Side-chain swaps in a minibinder for a moth odorant binding protein

A proline flanked by phenylalanine and lysine sits in a surface loop of general odorant binding protein 2 from Grapholitini. This loop and the neighboring helices form the site for a two-helix minibinder of 63 residues. All structures and binding effects described here are computed, and none has been measured.

Target sequence: MALYWMVTVLLVVGGRMVDGTAEVMSLVTAHFGKALEQCREESQLSPEVLDEFHNFWREDFEVVHRELGCAIICMSNKFSLLQDDARMHHDNMHDYILSFPKGDVLSAKMVELIHNCEKQYDDISDDCSRVVKVAACFKVGATQAGIAPEVAMIEAVLEKY

Starting binder: PPSPKAQLLFLAAEGFAEQYAELEEELRRSRRASGRRRRRIRRLMEALLRNYVEFVEIVLNSD

Residues belong to the binder unless marked as the target's. At the start, helix 1 runs past target E23, M153, P101 and K102, while helix 2 stretches from target D95 to K160. Each trial makes one or more swaps in the reference, the best design so far.

Problem: What does Q19→K/R40→E, one swap in each helix, do in trial 1?

Solution: Predicted affinity decreases sharply. In the reference, Q19 hydrogen-bonds to the backbone of target L98, F100 and K102, and R40 forms a salt bridge with target D95. The variant cannot be placed reliably. Lysine cannot both donate and accept hydrogen bonds as an amide does, and glutamate may repel the aspartate, so either swap could be responsible.

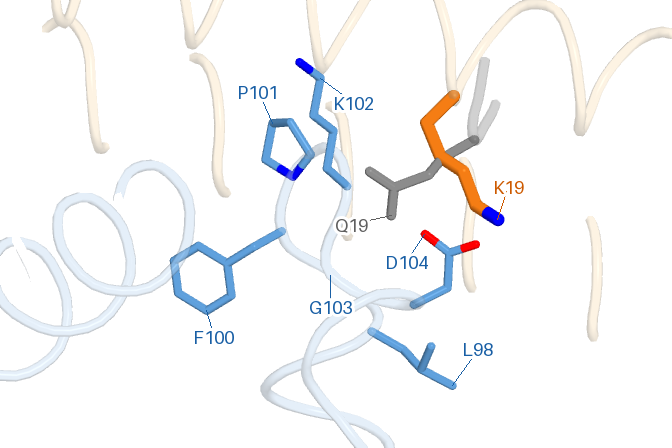
Q19→K beside target L98, F100 and K102, with the old side chain gray, the new one orange and target residues blue. The close-ups each come from a single predicted structure, whose polar contacts are dashed; the text follows the consensus of the predictions, so the two can differ.

Problem: How does R40→V/I58→A, both in helix 2, fare in trial 2?

Solution: It scores far below the reference. Valine cannot reproduce the salt bridge from R40 to target D95, and alanine offers less surface where I58 rests against target K160. Both losses may matter, but the variant's position is too uncertain to tell.

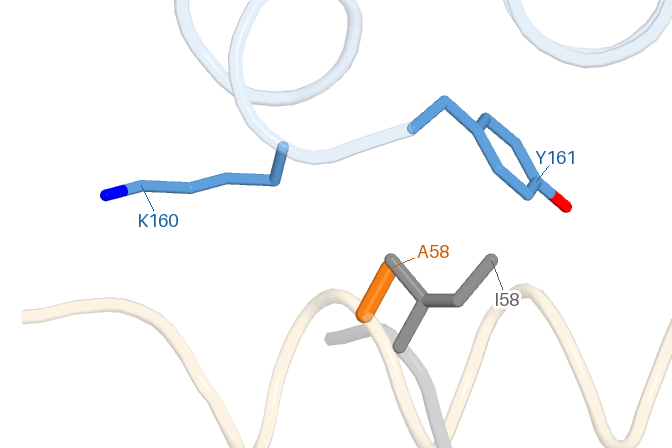
I58→A near target K160 and Y161.

Problem: What happens with R40→Y alone in trial 3?

Solution: Predicted affinity is essentially unchanged, and the reference stays. Tyrosine lies against target D95 and replaces the salt bridge with a hydrogen bond, although L44 loses its contact with that aspartate. A positive charge appears dispensable here if another long, polar side chain can reach the same partner.

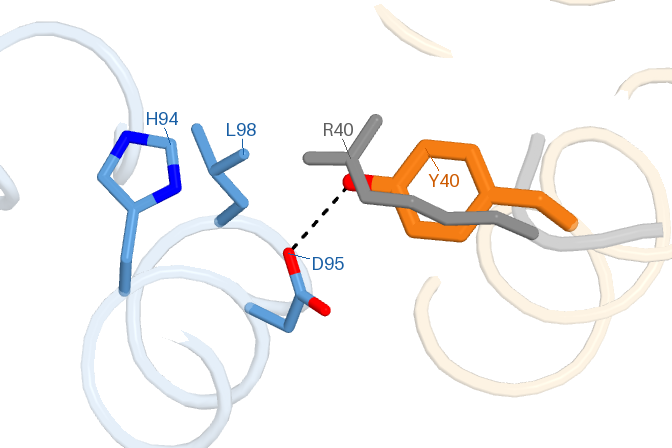
R40→Y with target H94, D95 and L98.

Problem: Trial 4 makes N51→L in helix 2. What follows?

Solution: This swap is predicted to impair binding severely. N51 hydrogen-bonds to target H31 and to the side chain and backbone of target S99, whereas the variant finds no dependable placement. Leucine is similar in size but has no polar group, which suggests that filling the space is not enough.

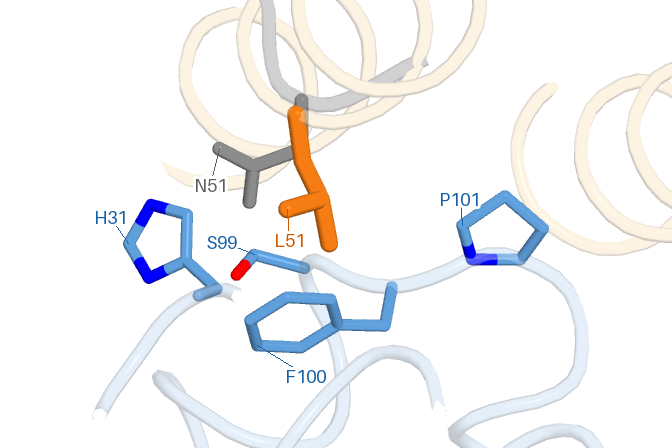
N51→L near target H31, S99 and F100, with the designs superimposed.

Problem: How does K5→M/L48→M/E54→Y compare in trial 5?

Solution: It scores far below the reference, with no clear binding arrangement. Originally, K5 in helix 1 touches target A156, while in helix 2 L48 covers target S99, F100 and P101 and E54 pairs with target K34. A lost salt bridge or a reshaped loop contact could explain the drop, but the swaps cannot be separated.

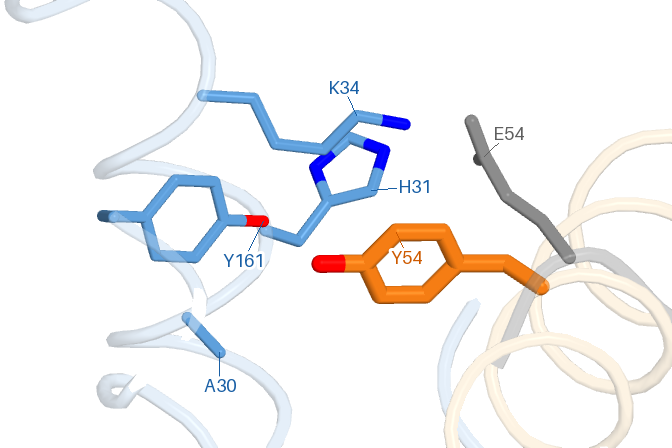
E54→Y near target H31, K34 and Y161, with the designs superimposed.

Problem: What is the effect of L11→E/E14→Q, both in helix 1, in trial 6?

Solution: The variant scores level with the reference and is not kept. L11 touches target E23 and K102, but E11 merely sits near the like charge of target E23. Q14 gives up the salt bridge from E14 to target K102. The contacts do not explain why these changes cost so little.

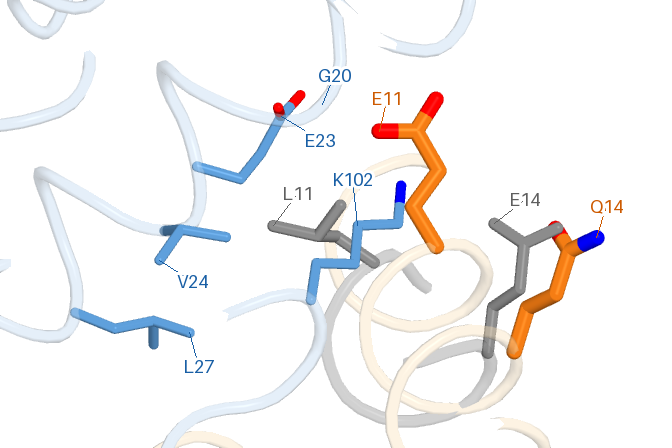
L11→E/E14→Q beside target E23, L27 and K102.

Problem: Trial 7 places G15→Y in helix 1. How does the design respond?

Solution: The swap is expected to reduce affinity greatly. G15 just grazes target P101 and K102, and with tyrosine the complex becomes uncertain. Glycine probably lets the helix approach the loop more closely than a bulky ring allows.

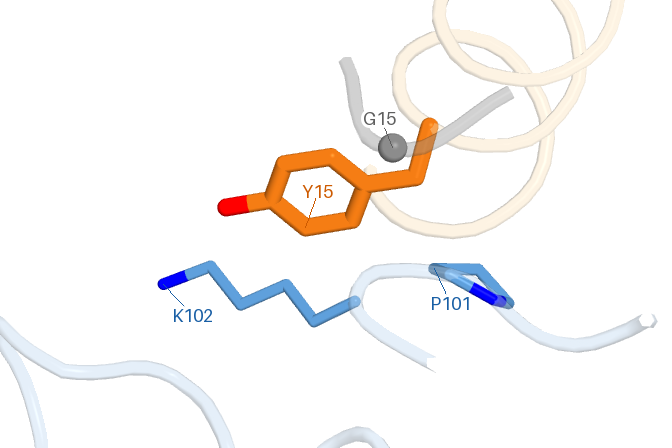
G15→Y next to target P101 and K102.

Problem: What comes of A12→I/L44→I, one swap in each helix, in trial 8?

Solution: Predicted affinity increases greatly, and this design becomes the reference. Where L44 meets only target D95, I44 also reaches target L98 and S99. I12 loses alanine's contact with target P101, which F16 now touches, and the salt bridge from E14 to target K102 disappears. Isoleucine branches nearer the backbone and may fit position 44 more snugly, though neither swap is tested alone.

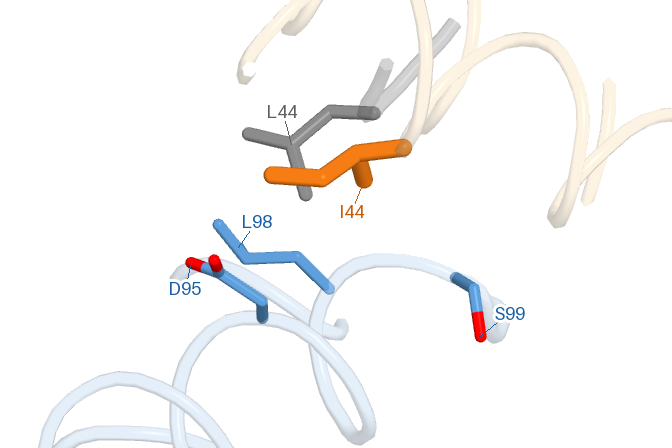
L44→I with target D95, L98 and S99.

Problem: Where does R40→P/E54→D/S62→K leave the design in trial 9?

Solution: It scores far below the reference. P40 loses arginine's hold on target D95, while D54 preserves the salt bridge to target K34. In the tail, position 62 only trades a glancing contact with target K160 for one with target E159. Proline, which also tends to disrupt helices, is the likeliest cause, though an unproven one.

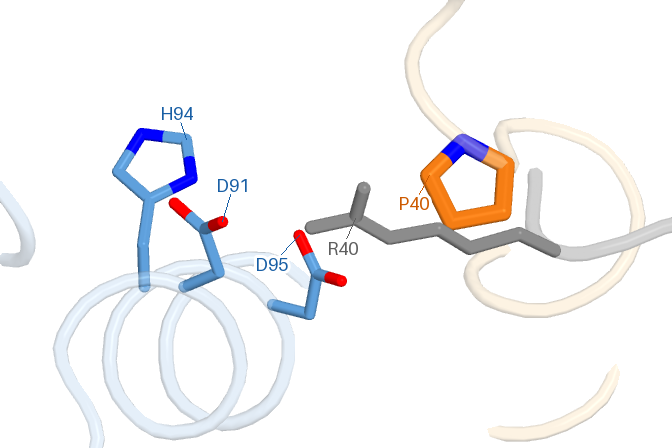
R40→P near target D91, H94 and D95.

Problem: Trial 10 combines E22→D/E54→M/F55→M. What is the result?

Solution: Predicted affinity decreases steeply, and the binder has no trustworthy placement. In helix 1, D22 retains the negative charge that E22 holds near target D104. In helix 2, the swaps remove the acid paired with target K34 and the ring nestled against target L27, F100 and Y161. Flexible methionine may be a poor substitute for that ring, but its share of the loss is unknown.

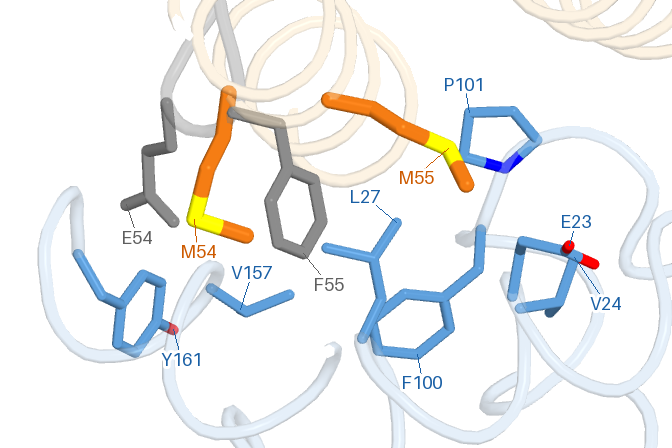
E54→M/F55→M among target L27, F100 and Y161.

Problem: What does E54→I do by itself in trial 11?

Solution: It is predicted to improve binding and is carried forward. The salt bridge to target K34 gives way to contacts with target K160 and Y161. The binder shifts, bringing L11 against target D19 and I12 against target K102. Isoleucine plausibly suits the tyrosine ring and the hydrocarbon stem of the lysine well enough to outweigh an ion pair.

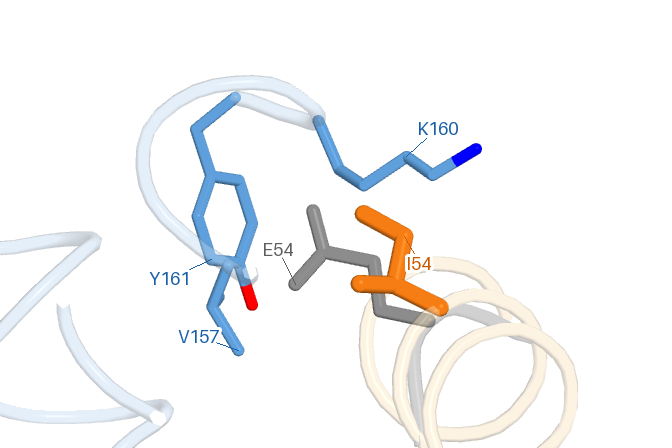
E54→I near target V157, K160 and Y161, with the designs superimposed.

Problem: How does L8→V/L23→F/I44→T turn out in trial 12?

Solution: The set is expected to reduce affinity substantially. In helix 1, V8 still meets target E23, and F23 only brushes target L98, as leucine does. T44 keeps target L98 and S99 but loses target D95, and I12 parts from target K102. A smaller, polar residue at position 44 may weaken the fit, although the other swaps could contribute.

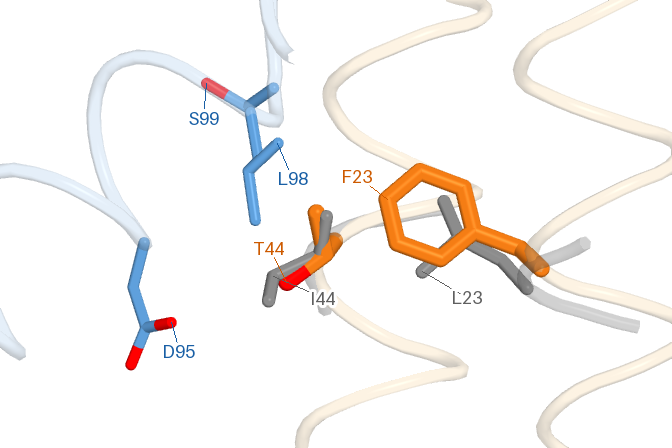
L23→F/I44→T beside target D95, L98 and S99.

Problem: Trial 13 introduces Q19→W/I44→G/N51→I. How does it compare?

Solution: It scores far below the reference and yields no convincing complex. The swaps remove the amides of Q19 and N51, which hydrogen-bond to the target backbone in and beside the loop, and the I44 side chain covering target D95, L98 and S99. Any of these losses might be enough.

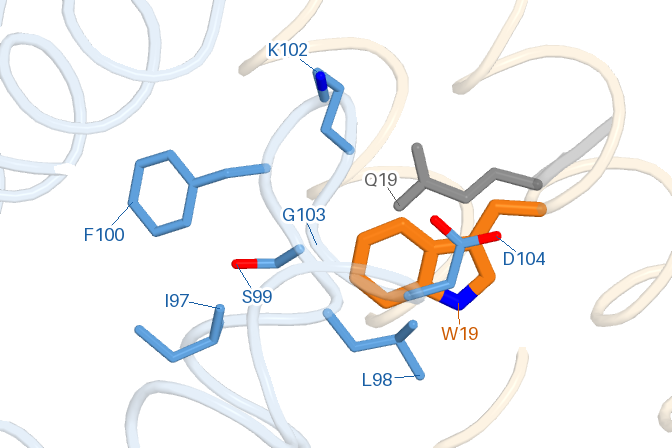
Q19→W near target L98, F100, K102 and D104, with the designs superimposed.

Problem: What follows from I54→D/E57→N, both in helix 2, in trial 14?

Solution: Predicted affinity decreases markedly. The binder sits differently, with D54 pairing with target K34 in place of isoleucine's contacts with target K160 and Y161. N57 loses the salt bridge from E57 to target K160. Regaining the old ion pair apparently cannot make up for releasing the end of the target chain.

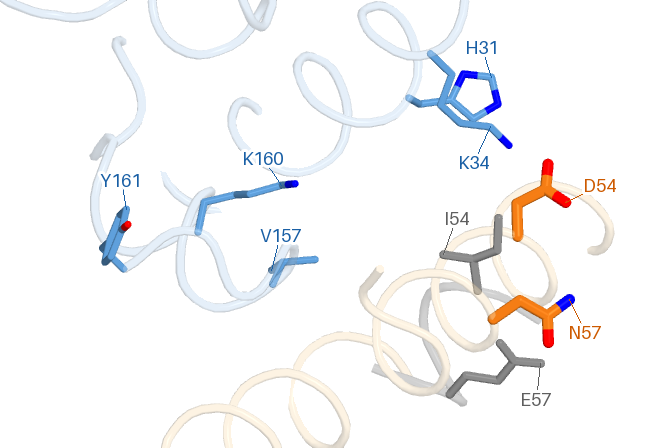
I54→D/E57→N with target K34, K160 and Y161.

Problem: How does L11→F in helix 1 fare in trial 15?

Solution: Predicted affinity stays about the same, so the swap is not kept. L11 touches target D19, whereas F11 spreads across target G20, E23, V24, L27 and K102. As the binder shifts, L8 and I12 change partners and Q19 loses its hydrogen bond to the backbone of target F100. The gains and losses may cancel.

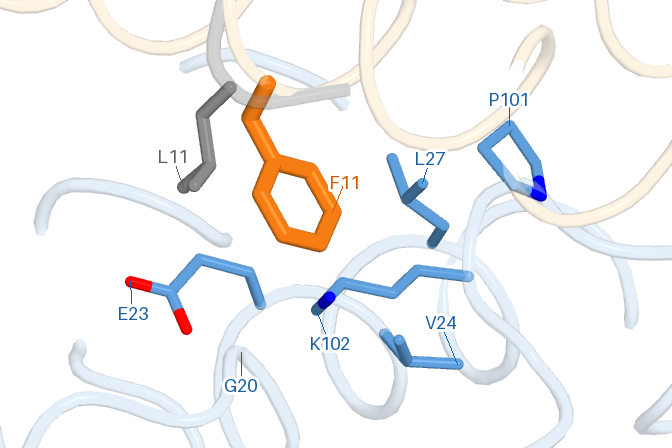
L11→F near target G20, E23, V24 and L27, with the designs superimposed.

Problem: Trial 16 makes the single swap Q19→R. What happens?

Solution: It is predicted to impair binding heavily. Q19 hydrogen-bonds to the backbone of target L98, F100 and K102, while the arginine variant has no well-defined position. Arginine is longer and its side chain only donates hydrogen bonds, so it probably cannot match glutamine's fit. The lysine and tryptophan variants agree with this reading, though both carry other swaps.

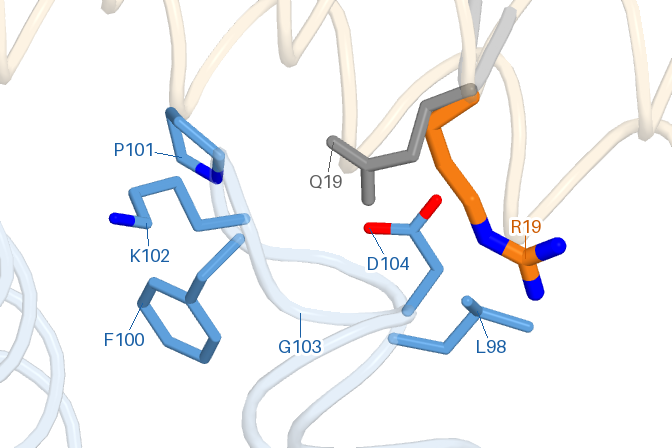
Q19→R near target L98, F100 and K102, with the designs superimposed.

Problem: What does L11→F/R32→G/R37→E do in trial 17?

Solution: The combination is expected to enhance affinity and becomes the reference. F11 again exchanges target D19 for the patch around target V24 and L27. This time the binder shifts so that target K102 forms a backbone-to-backbone hydrogen bond with G15 and a salt bridge with E18, and F16 meets target P101.

Position 32, in the connecting loop, and position 37, in helix 2, make no lasting target contact before or after. Since L11→F alone is neutral, one or both of these swaps seem to help indirectly, perhaps by easing the turn or reducing repulsion in an arginine-rich stretch.

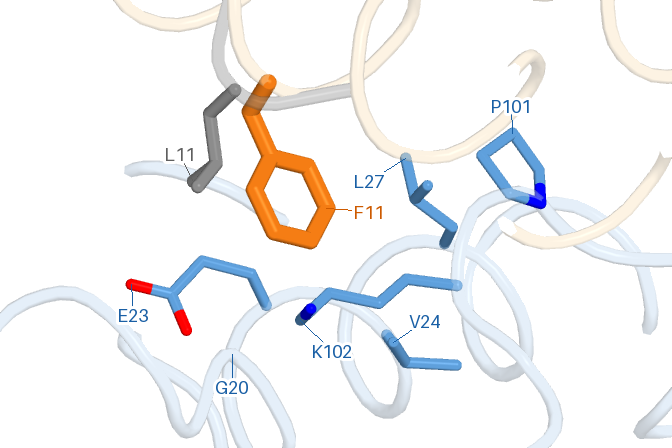
L11→F near target V24, L27, P101 and K102, with the designs superimposed.

Problem: What is the effect of L48→V/F55→G, both in helix 2, in trial 18?

Solution: The pair scores far below the reference. V48 keeps target S99 but no longer reaches target F100 or P101. G55 scarcely meets target L27, where F55 presses against both target L27 and F100. G15 and Q19 also lose hydrogen bonds to the target backbone, suggesting that nonpolar bulk on helix 2 helps seat helix 1.

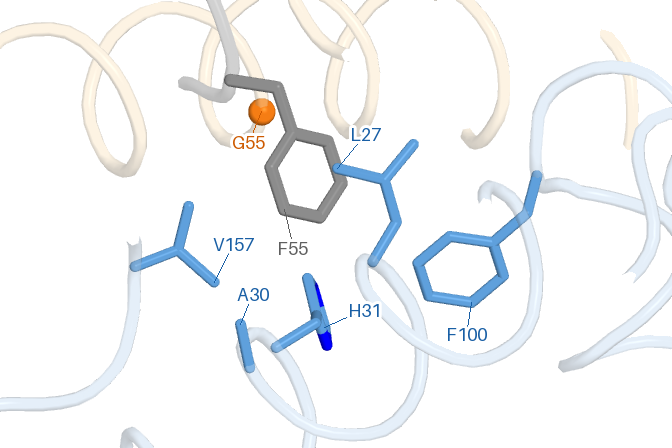
F55→G with target L27, H31 and F100.

Problem: Trial 19 makes L48→A/D63→L. How does the design respond?

Solution: Predicted affinity decreases greatly, leaving the binder's placement unresolved. L48 covers target S99, F100 and P101, whereas D63, at the tip of the tail, only skims target K160. Shortening L48 is the more plausible cause, although it is not isolated.

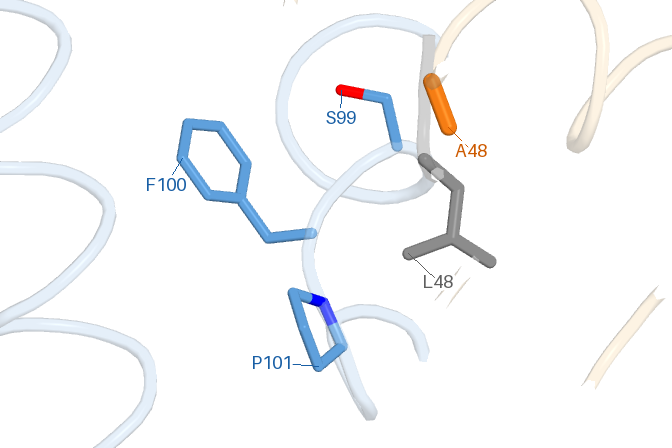
L48→A beside target S99, F100 and P101.

The best design comes from trial 17. It carries L11→F/A12→I/R32→G/R37→E/L44→I/E54→I, scores far above the start and has a confidently predicted interface.

Final binder: PPSPKAQLLFFIAEGFAEQYAELEEELRRSRGASGRERRRIRRIMEALLRNYVIFVEIVLNSD

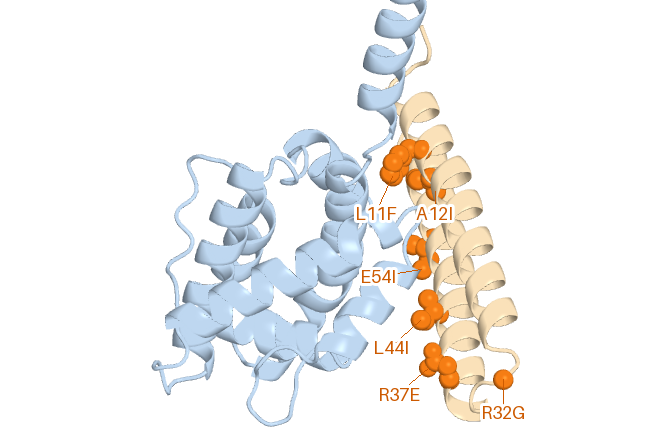
The whole final complex, with the target pale blue, the binder pale orange and side chains that differ from the start as orange spheres.

Against this target, the predictions favor a binder that holds the loop around target P101 with both helices. They favor neutral amides at positions 19 and 51: in the final design, Q19 hydrogen-bonds to the backbone of target L98, G103 and D104, and N51 to target H31 and S99. Glycine at position 15 appears to leave room for the loop.

Around these, the favored side chains are nonpolar: I44 against target L98 and S99, L48 over target F100 and P101, F55 against target L27 and F100, and I54 and I58 by target Y161. Position 40 accepts arginine or tyrosine to reach target D95. Position 11 is tolerant, and its phenylalanine accompanies a gain only alongside swaps away from the interface.

The predictions argue against bulk at position 15, replacing either amide, or returning an acid to position 54. Less directly, because those swaps come in groups, they also discourage shrinking positions 44, 48 and 55 or placing proline, valine or glutamate at position 40.